The binding site on small ribosomal subunit protein uS10 posed a problem of mixed chemistry. Hydrophobic side chains from a helix and neighboring strands lay among charged residues and exposed backbone groups, so a binder had to cover the nonpolar surface while accommodating the polar groups around it.

Target sequence: MAGQKIRIRLKSYDHEVIDQSAKKIVETVTNAGATVVGPVPLPTEKNVFCVIRSPHKYKDSREHFEMRTHKRLIDIVDPTPKAVDSLMHIDLPADVNIEIKL

The starting design was a 91-residue minibinder: SEFDFEGLSPAELEELRARFEMALRILALLIMMLRRQMRRKGASRENLREFRRTIEELMRRMDRDFPHFRSREFRRLRREAERLFREMDAQ

Here is the predicted structure of the unmutated complex.
């Protein structure tokens, strides 16, 4: 566990929210004295789906919607106790999904 | 102490203890994040399983790397993790 790295992956449909959240994490961890690598944008995931409008009388009438999932990677190198404690208190918007790997 | 170490200097023992304490903090963080994700409406089951795998791996590493450490906090965190895993399995 010496020389640990905490890898945080953020996902959101909203690029502005994810960038704000990534900035908040980086600032919080940096202020706690840990070294941060990132945020690094990861490839955006695209999902296309078709929606039939409920008030429309034509059964073959469809619209295509594209959902983009934006991703950001943040590595915390050699985290301090203060940095980990600070991460426990971070308040992220509900539309940002966080994953943590070691 | 809660552990039995032969031949370690005080500095080596303190380093090992610091590593264990950091692992506990990280385990607590992961458990709290899993719990938060489980409370979200529409939480991704893939994301929940990824947290679970990460917690299980960390606990395995802690058992391997600190086999003689006895910690009430580690036992508490393990019980909390196992409770959350049972909750996931019931869904």
């Amino acid at each position: 566990m010496a020389g640990q790295k905490i890898r945080i992956r953020l996902k959101s449909y909203d690029h502005e929210v994810i960038d704000q959240s990534a900035k908040k994490i980086v600032e919080t961890v940096t202020n706690a004295g840990a070294t941060v690598v990132g945020p690094v944008p990861l490839p955006t995931e695209k999902n296309v789906f078709c929606v039939i409008r409920s008030p429309h009388k034509y059964k073959d009438s469809r619209e295509h919607f594209e959902m983009r999932t934006h991703k950001r990677l943040i590595d915390i190198v050699d985290p301090t106790p203060k940095a980990v404690d600070s991460l426990m208190h971070i308040d992220l918007p509900a539309d940002v999904n966080i994953e943590i790997k070691l | 102490s809660e552990f039995d170490f032969e031949g370690l200097s005080p500095a080596e023992l303190e380093e090992l203890r610091a590593r264990f304490e950091m692992a506990l903090r990280i385990l607590a963080l992961l458990i709290m994040m899993l719990r938060r994700q489980m409370r979200r409406k529409g939480a991704s089951r893939e994301n929940l399983r990824e947290f679970r795998r990460t917690i299980e791996e960390l606990m395995r590493r802690m058992d391997r790397d600190f086999p003689h450490f006895r910690s009430r906090e580690f036992r508490r965190l393990r019980r909390e993790a196992e409770r959350l895993f049972r909750e996931m399995d019931a869904q």

Binder helix 1 ran across the target's P81, V84, L87 and M88 and reached its I98 and I100, while binder helix 2 lay along target residues N97 to L102. All structures and binding outcomes described here were computed from models of the complex, and none was measured. Each mutant was made from the running best, initially the starting design, and compared with it. Changes always refer to binder residues.

## Mutant 1: R40K

R40K came out ahead in the prediction and became the running best. In the loop after binder helix 1, arginine had hydrogen-bonded to the backbone of target A94 and V96, and lysine did the same. Both offer a positively charged donor suited to backbone carbonyls, so the contacts did not explain the gain.

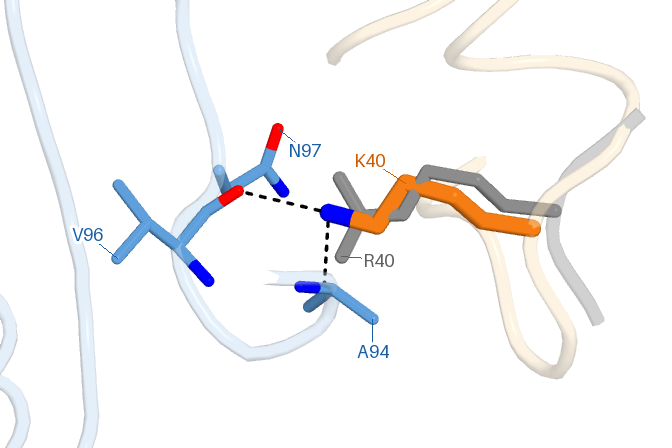
R40K near target A94, V96 and N97, with the old side chain in gray, the new one in orange and target residues in blue. The close-ups each come from a single predicted structure, whose polar contacts are dashed; the description keeps to bonds found in a majority of the models.

## Mutant 2: Q37K + F51W

Q37K + F51W was predicted to bind far worse, and the model could not place it reliably. Q37 in helix 1 had only grazed target N97 and I98, whereas F51 in helix 2 had rested against target I98, E99 and I100. The larger indole may have fitted that strand poorly, but the added charge could also have contributed.

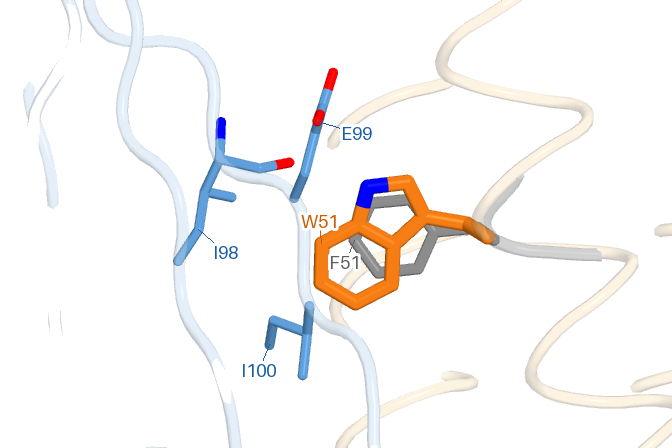
F51W beside target I98, E99 and I100, with the mutant laid onto the earlier design's pose.

## Mutant 3: R19Q + F51Y

The prediction put R19Q + F51Y ahead, and both changes were carried forward. Position 19 in helix 1 had no stable target contact with either residue. Y51 kept its ring against target I100 and added a hydrogen bond to the backbone of target I98, while binder R61 gained one to target Q4. Tyrosine's hydroxyl plausibly suited the exposed strand backbone, although its effect was not isolated.

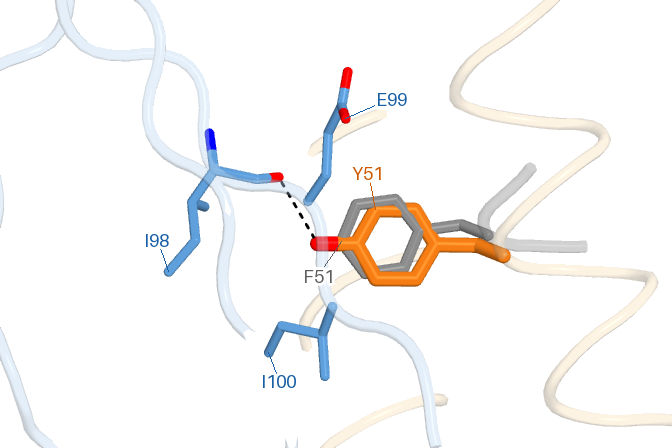
F51Y beside target I98, E99 and I100.

## Mutant 4: I26V + N47H

I26V + N47H came out behind in the prediction. In helix 1, the shorter V26 still reached target L102 but lost target I6. In helix 2, H47 merely leaned on target N97, to which asparagine had hydrogen-bonded. Either the thinner hydrophobic packing or the polar substitution could have been responsible.

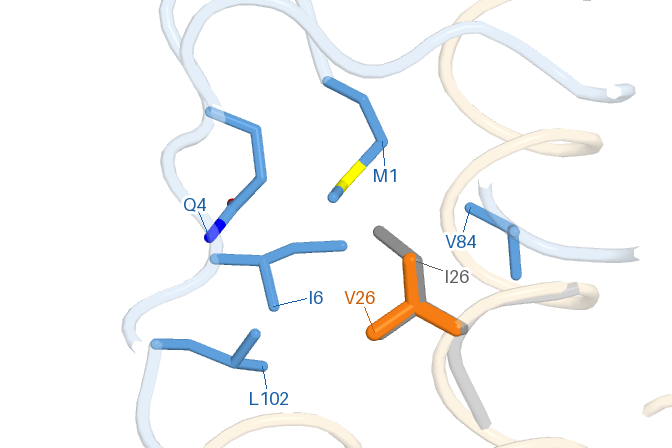
I26V among target M1, Q4, I6, V84 and L102.

## Mutant 5: Y51V

Y51V alone was predicted to bind far worse. Valine lost tyrosine's hold on target I98 and I100 and only brushed the strand. Binder N47 and R61 also lost their hydrogen bonds to the target, while binder Q37 and K40 picked up new contacts. Valine's branching near the backbone, which is unfavorable in helices, may have compounded the loss of the ring.

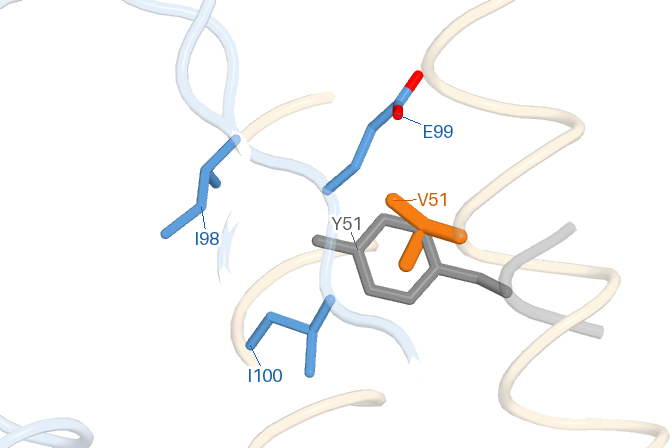
Y51V beside target I98, E99 and I100.

## Mutant 6: M38F

M38F left predicted binding about the same and was not retained. Neither side chain at this helix 1 position made lasting contact with the target, so the added ring apparently had no target surface to cover.

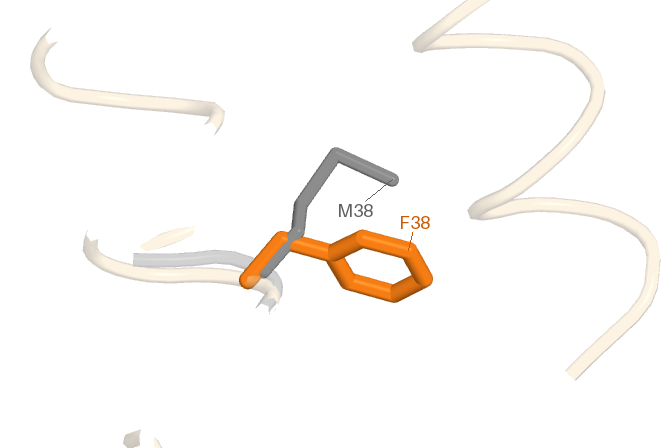
M38F, with no target residue close enough to be drawn.

## Mutant 7: M22K + R36E

M22K + R36E fell far behind in the prediction and yielded no dependable binding arrangement. In helix 1, M22 had covered target T80 and P81, and R36 had hydrogen-bonded to the backbone of target M88. Lysine brought charge to a packing position, and glutamate could not donate to a backbone carbonyl. Either might have disrupted the interface.

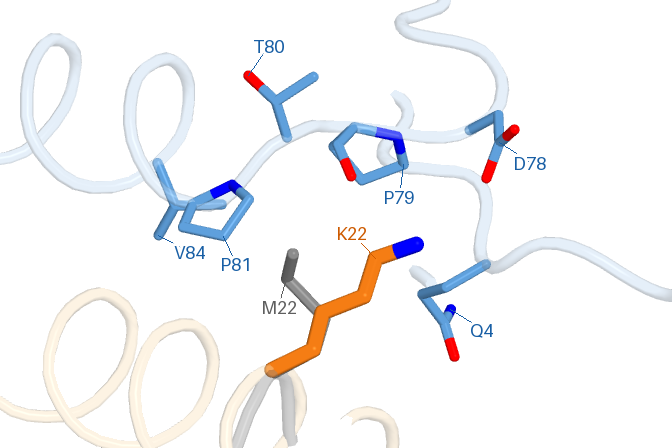
M22K near target P79, T80, P81 and V84, with the mutant laid onto the earlier design's pose.

## Mutant 8: N47D

Predicted binding was essentially unchanged by N47D, and asparagine stayed. Aspartate gave up the hydrogen bond to target N97 and placed its negative charge close to target E99. That both were tolerated suggested this bond mattered little, making I26V the likelier, though unconfirmed, cause of the decline in mutant 4.

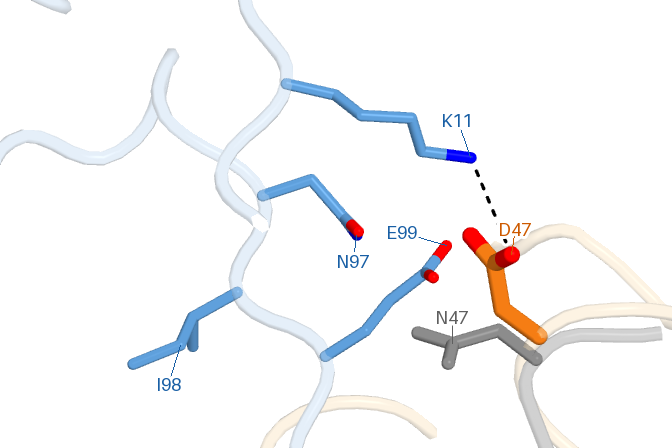
N47D near target K11, N97, I98 and E99.

## Mutant 9: M33V + R36D

M33V + R36D was predicted to bind much worse. In helix 1, V33 retained target I98 but no longer reached I100, and D36 lost the bond to the target's M88 backbone. Packing shifted elsewhere too, with binder L29, Y51 and T54 losing target V84, I100 and L102, respectively. Both replacements may have been too short, but their effects could not be separated.

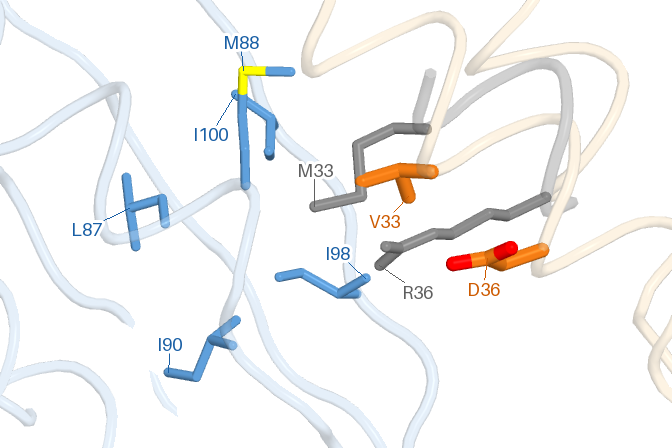
M33V + R36D near target L87, M88, I90, I98 and I100.

## Mutant 10: M32L + M33F

M32L + M33F came out ahead in the prediction, and the pair entered the running best. These helix 1 positions kept their partners: L32 lay against target M88, and F33 against target I98 and I100. Less flexible hydrophobic side chains may have filled the same space more snugly than methionine, but the contacts did not show why the pair helped or which change mattered.

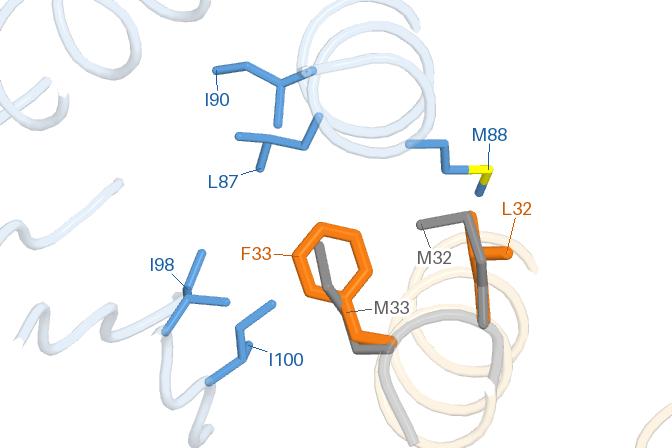
M32L + M33F near target L87, M88, I90, I98 and I100.

## Mutant 11: L30F + L58Q

For L30F + L58Q, the prediction was worse binding. F30 in helix 1 added target K101 to leucine's contacts with I100 and L102, and binder Y51 gained a bond to the target's I100 backbone. However, the polar Q58 in helix 2 scarcely met target L102, which L58 had covered, and binder I26 lost target I6. The lost nonpolar packing may have outweighed the additions.

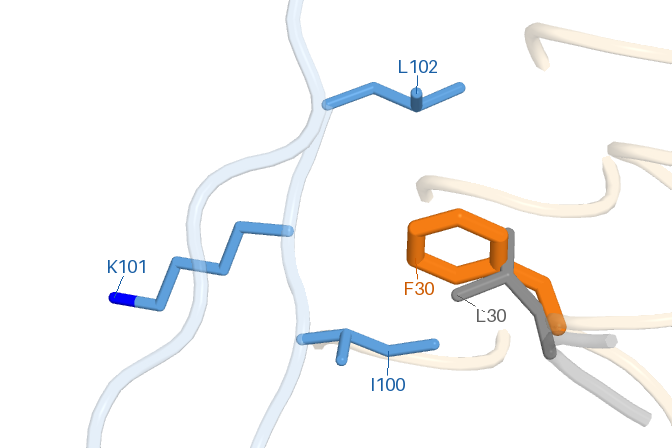
L30F beside target I100, K101 and L102.

## Mutant 12: R36M

R36M on its own came out far behind in the prediction. Methionine lost the hydrogen bond to the backbone of target M88 and found no steady alternative, and binder T54 lost target L102. A long side chain was evidently insufficient without arginine's charged, hydrogen-donating tip. Losing R36 could therefore also have accounted for much of the decline in mutants 7 and 9.

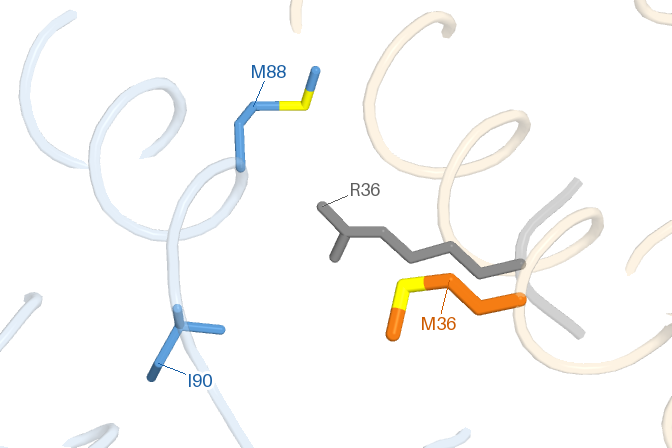
R36M near target M88 and I90.

## Mutant 13: R36L + T54Y

R36L + T54Y was predicted to bind far worse, with no trustworthy placement on the target. Leucine could not replace arginine's bond to the target's M88 backbone, and tyrosine added considerable bulk in helix 2 where T54 had met target L102. Because removing R36 was already costly, this mutant said little about tyrosine itself.

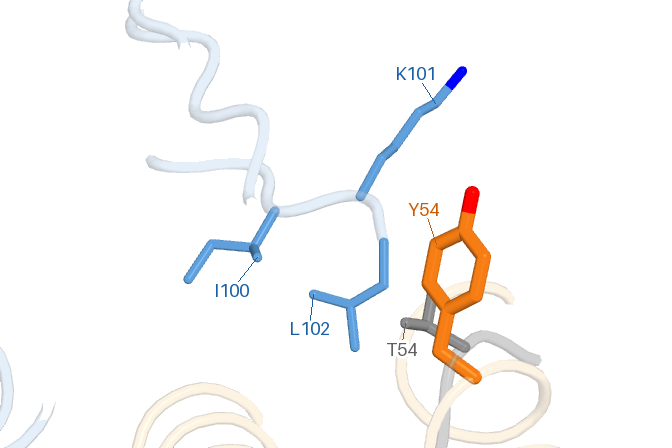
T54Y beside target I100, K101 and L102.

## Mutant 14: M22L

M22L came out about level in the prediction and was not adopted. Leucine kept target P81 but lost T80, while binder A23 gained contact with target M1 and binder I26 with target V84. Either hydrophobic residue appeared adequate at this end of the site.

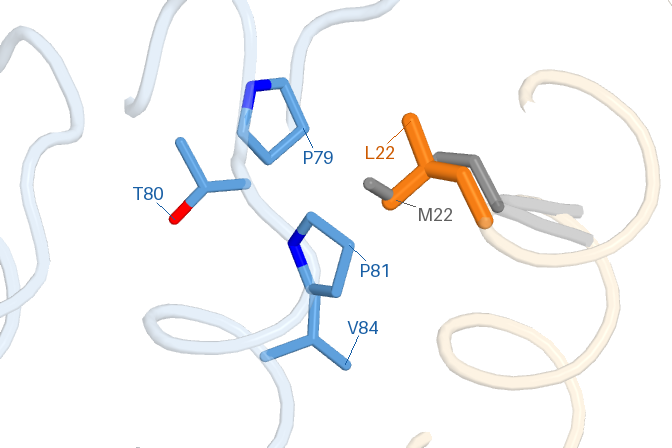
M22L near target P79, T80, P81 and V84.

## Mutant 15: N47S + Y51A

With N47S + Y51A, predicted binding stayed about the same, and the running best was kept. A51 lost tyrosine's contacts with target I98 and I100. N47 had by then only skimmed the strand, whereas S47 hydrogen-bonded to target E99, and binder K40 gained a bond to target N97. These bonds may have compensated, or helix-friendly alanine may have been easier to accommodate than valine. A ring at position 51 was thus not indispensable.

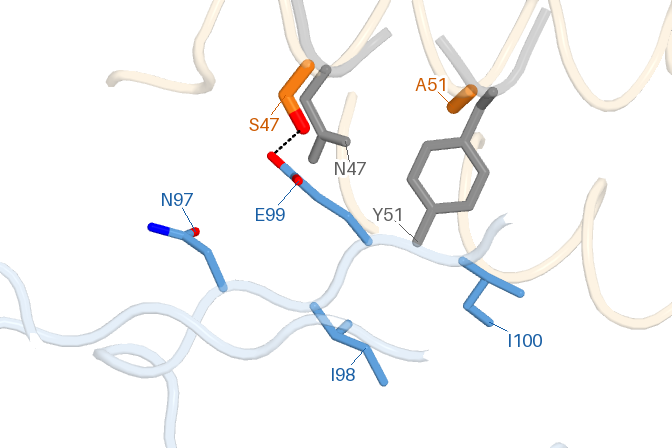
N47S + Y51A along target N97, I98, E99 and I100.

## Mutant 16: E15N + F33L

The prediction placed E15N + F33L far behind. In helix 1, N15 lost only a marginal contact with target A2. L33 kept target I100 but lost I98, and binder I26 and Y51 lost target Q4 and I100, respectively. As with V33, the side chain no longer spanned both target isoleucines, a plausible cause that neither mutant isolated.

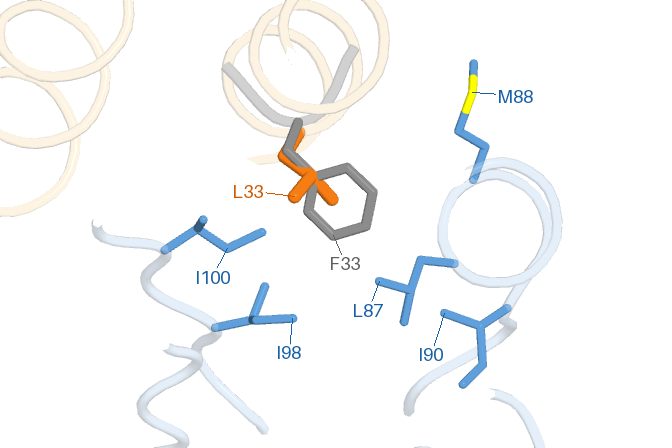
F33L near target L87, M88, I90, I98 and I100.

## Mutant 17: Y51M + L58M

Y51M + L58M was predicted to bind worse. M58 preserved contact with target L102, but M51 exchanged tyrosine's hydrogen bond and packing for contact with target E99. Binder E50 came close to that like-charged residue, and binder I26 and T54 lost target Q4 and L102. A new bond from binder R36 to the target's I90 backbone apparently did not offset these changes.

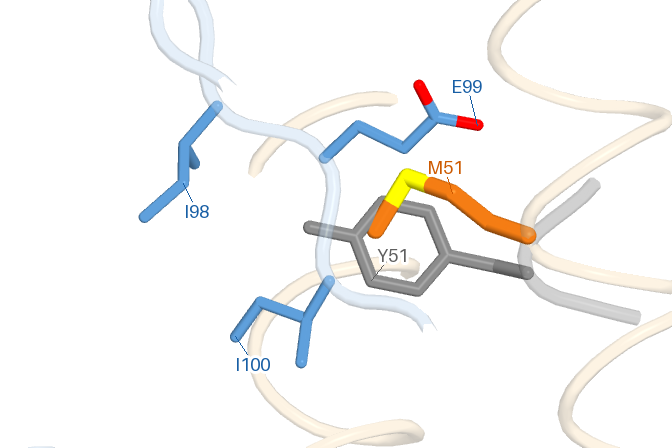
Y51M beside target I98, E99 and I100.

## Mutant 18: L29A + T54A

L29A + T54A came out far behind in the prediction. In helix 1, L29 had spanned target V84, L87 and M88, but alanine reached only M88, and A54 lost target L102. The binder shifted, forming new hydrophobic contacts but losing the salt bridge from its E50 to target K101. Trimming both helices probably removed packing that had held it in position.

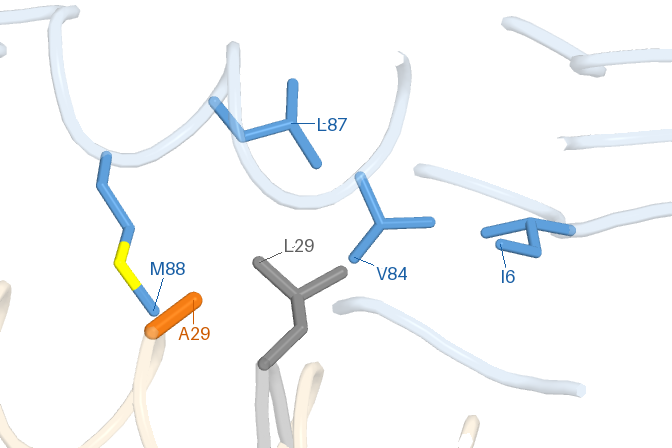
L29A near target I6, V84, L87 and M88.

## Mutant 19: L32D + Y51W

Much worse binding was predicted for L32D + Y51W. D32 still touched target M88, but set a carboxylate against a nonpolar side chain. W51 covered target I98, E99 and I100 without tyrosine's backbone hydrogen bond, and binder I26 and T54 again lost target Q4 and L102. Tryptophan fared poorly here and in mutant 2, though each time alongside another change.

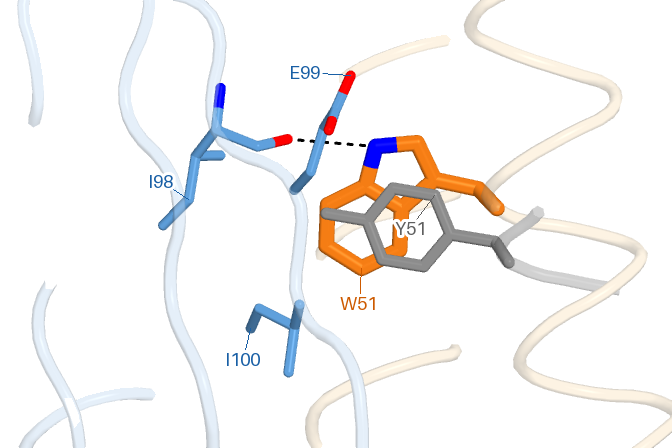
Y51W beside target I98, E99 and I100.

## Overall result

The best design was mutant 10, carrying R19Q + M32L + M33F + R40K + F51Y. It was predicted to bind far better than the starting design, with a confidently modeled interface.

Final sequence: SEFDFEGLSPAELEELRAQFEMALRILALLILFLRRQMRKKGASRENLREYRRTIEELMRRMDRDFPHFRSREFRRLRREAERLFREMDAQ

In this model, binder Q19 hydrogen-bonded to the backbone of target M1, and binder R61 and F66 also lay against that residue. K40's earlier backbone bonds were no longer among the contacts.

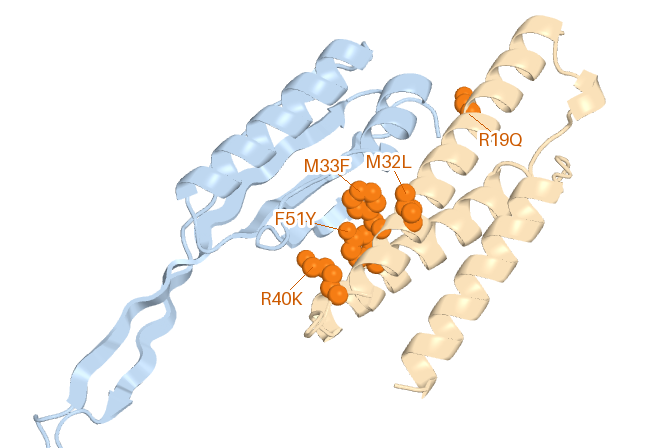
The whole final complex, with the target in pale blue, the binder in pale orange and side chains that differ from the start as orange spheres.

## What the predictions favored

The predictions favored broad hydrophobic coverage from binder helix 1: methionine or leucine at 22 on target P81, I26 on target I6 and L102, L29 on the target helix, and L30 on target I100 and L102. They preferred L32 on target M88 together with F33 bridging target I98 and I100. Binder T54 and L58 completed the packing around target L102. Most of this evidence came from paired changes.

The clearest polar preference was for binder R36, hydrogen-bonded to the target's M88 backbone, since every mutant lacking it was predicted to bind far worse. Lysine was favored over arginine at binder position 40. Tyrosine suited the target strand at position 51, although alanine was tolerated alongside S47. Salt bridges from binder R25 to target D85 and from binder E50 to target K101 persisted in the best design but were never tested directly.

Binder positions 38 and 47 offered little predicted gain. The predictions argued against acidic or nonpolar replacements for R36 and against valine at 51. With less certainty, they disfavored tryptophan or methionine at 51, smaller side chains at 26, 29 and 33, and charged or polar residues at the packing positions 22, 32 and 58.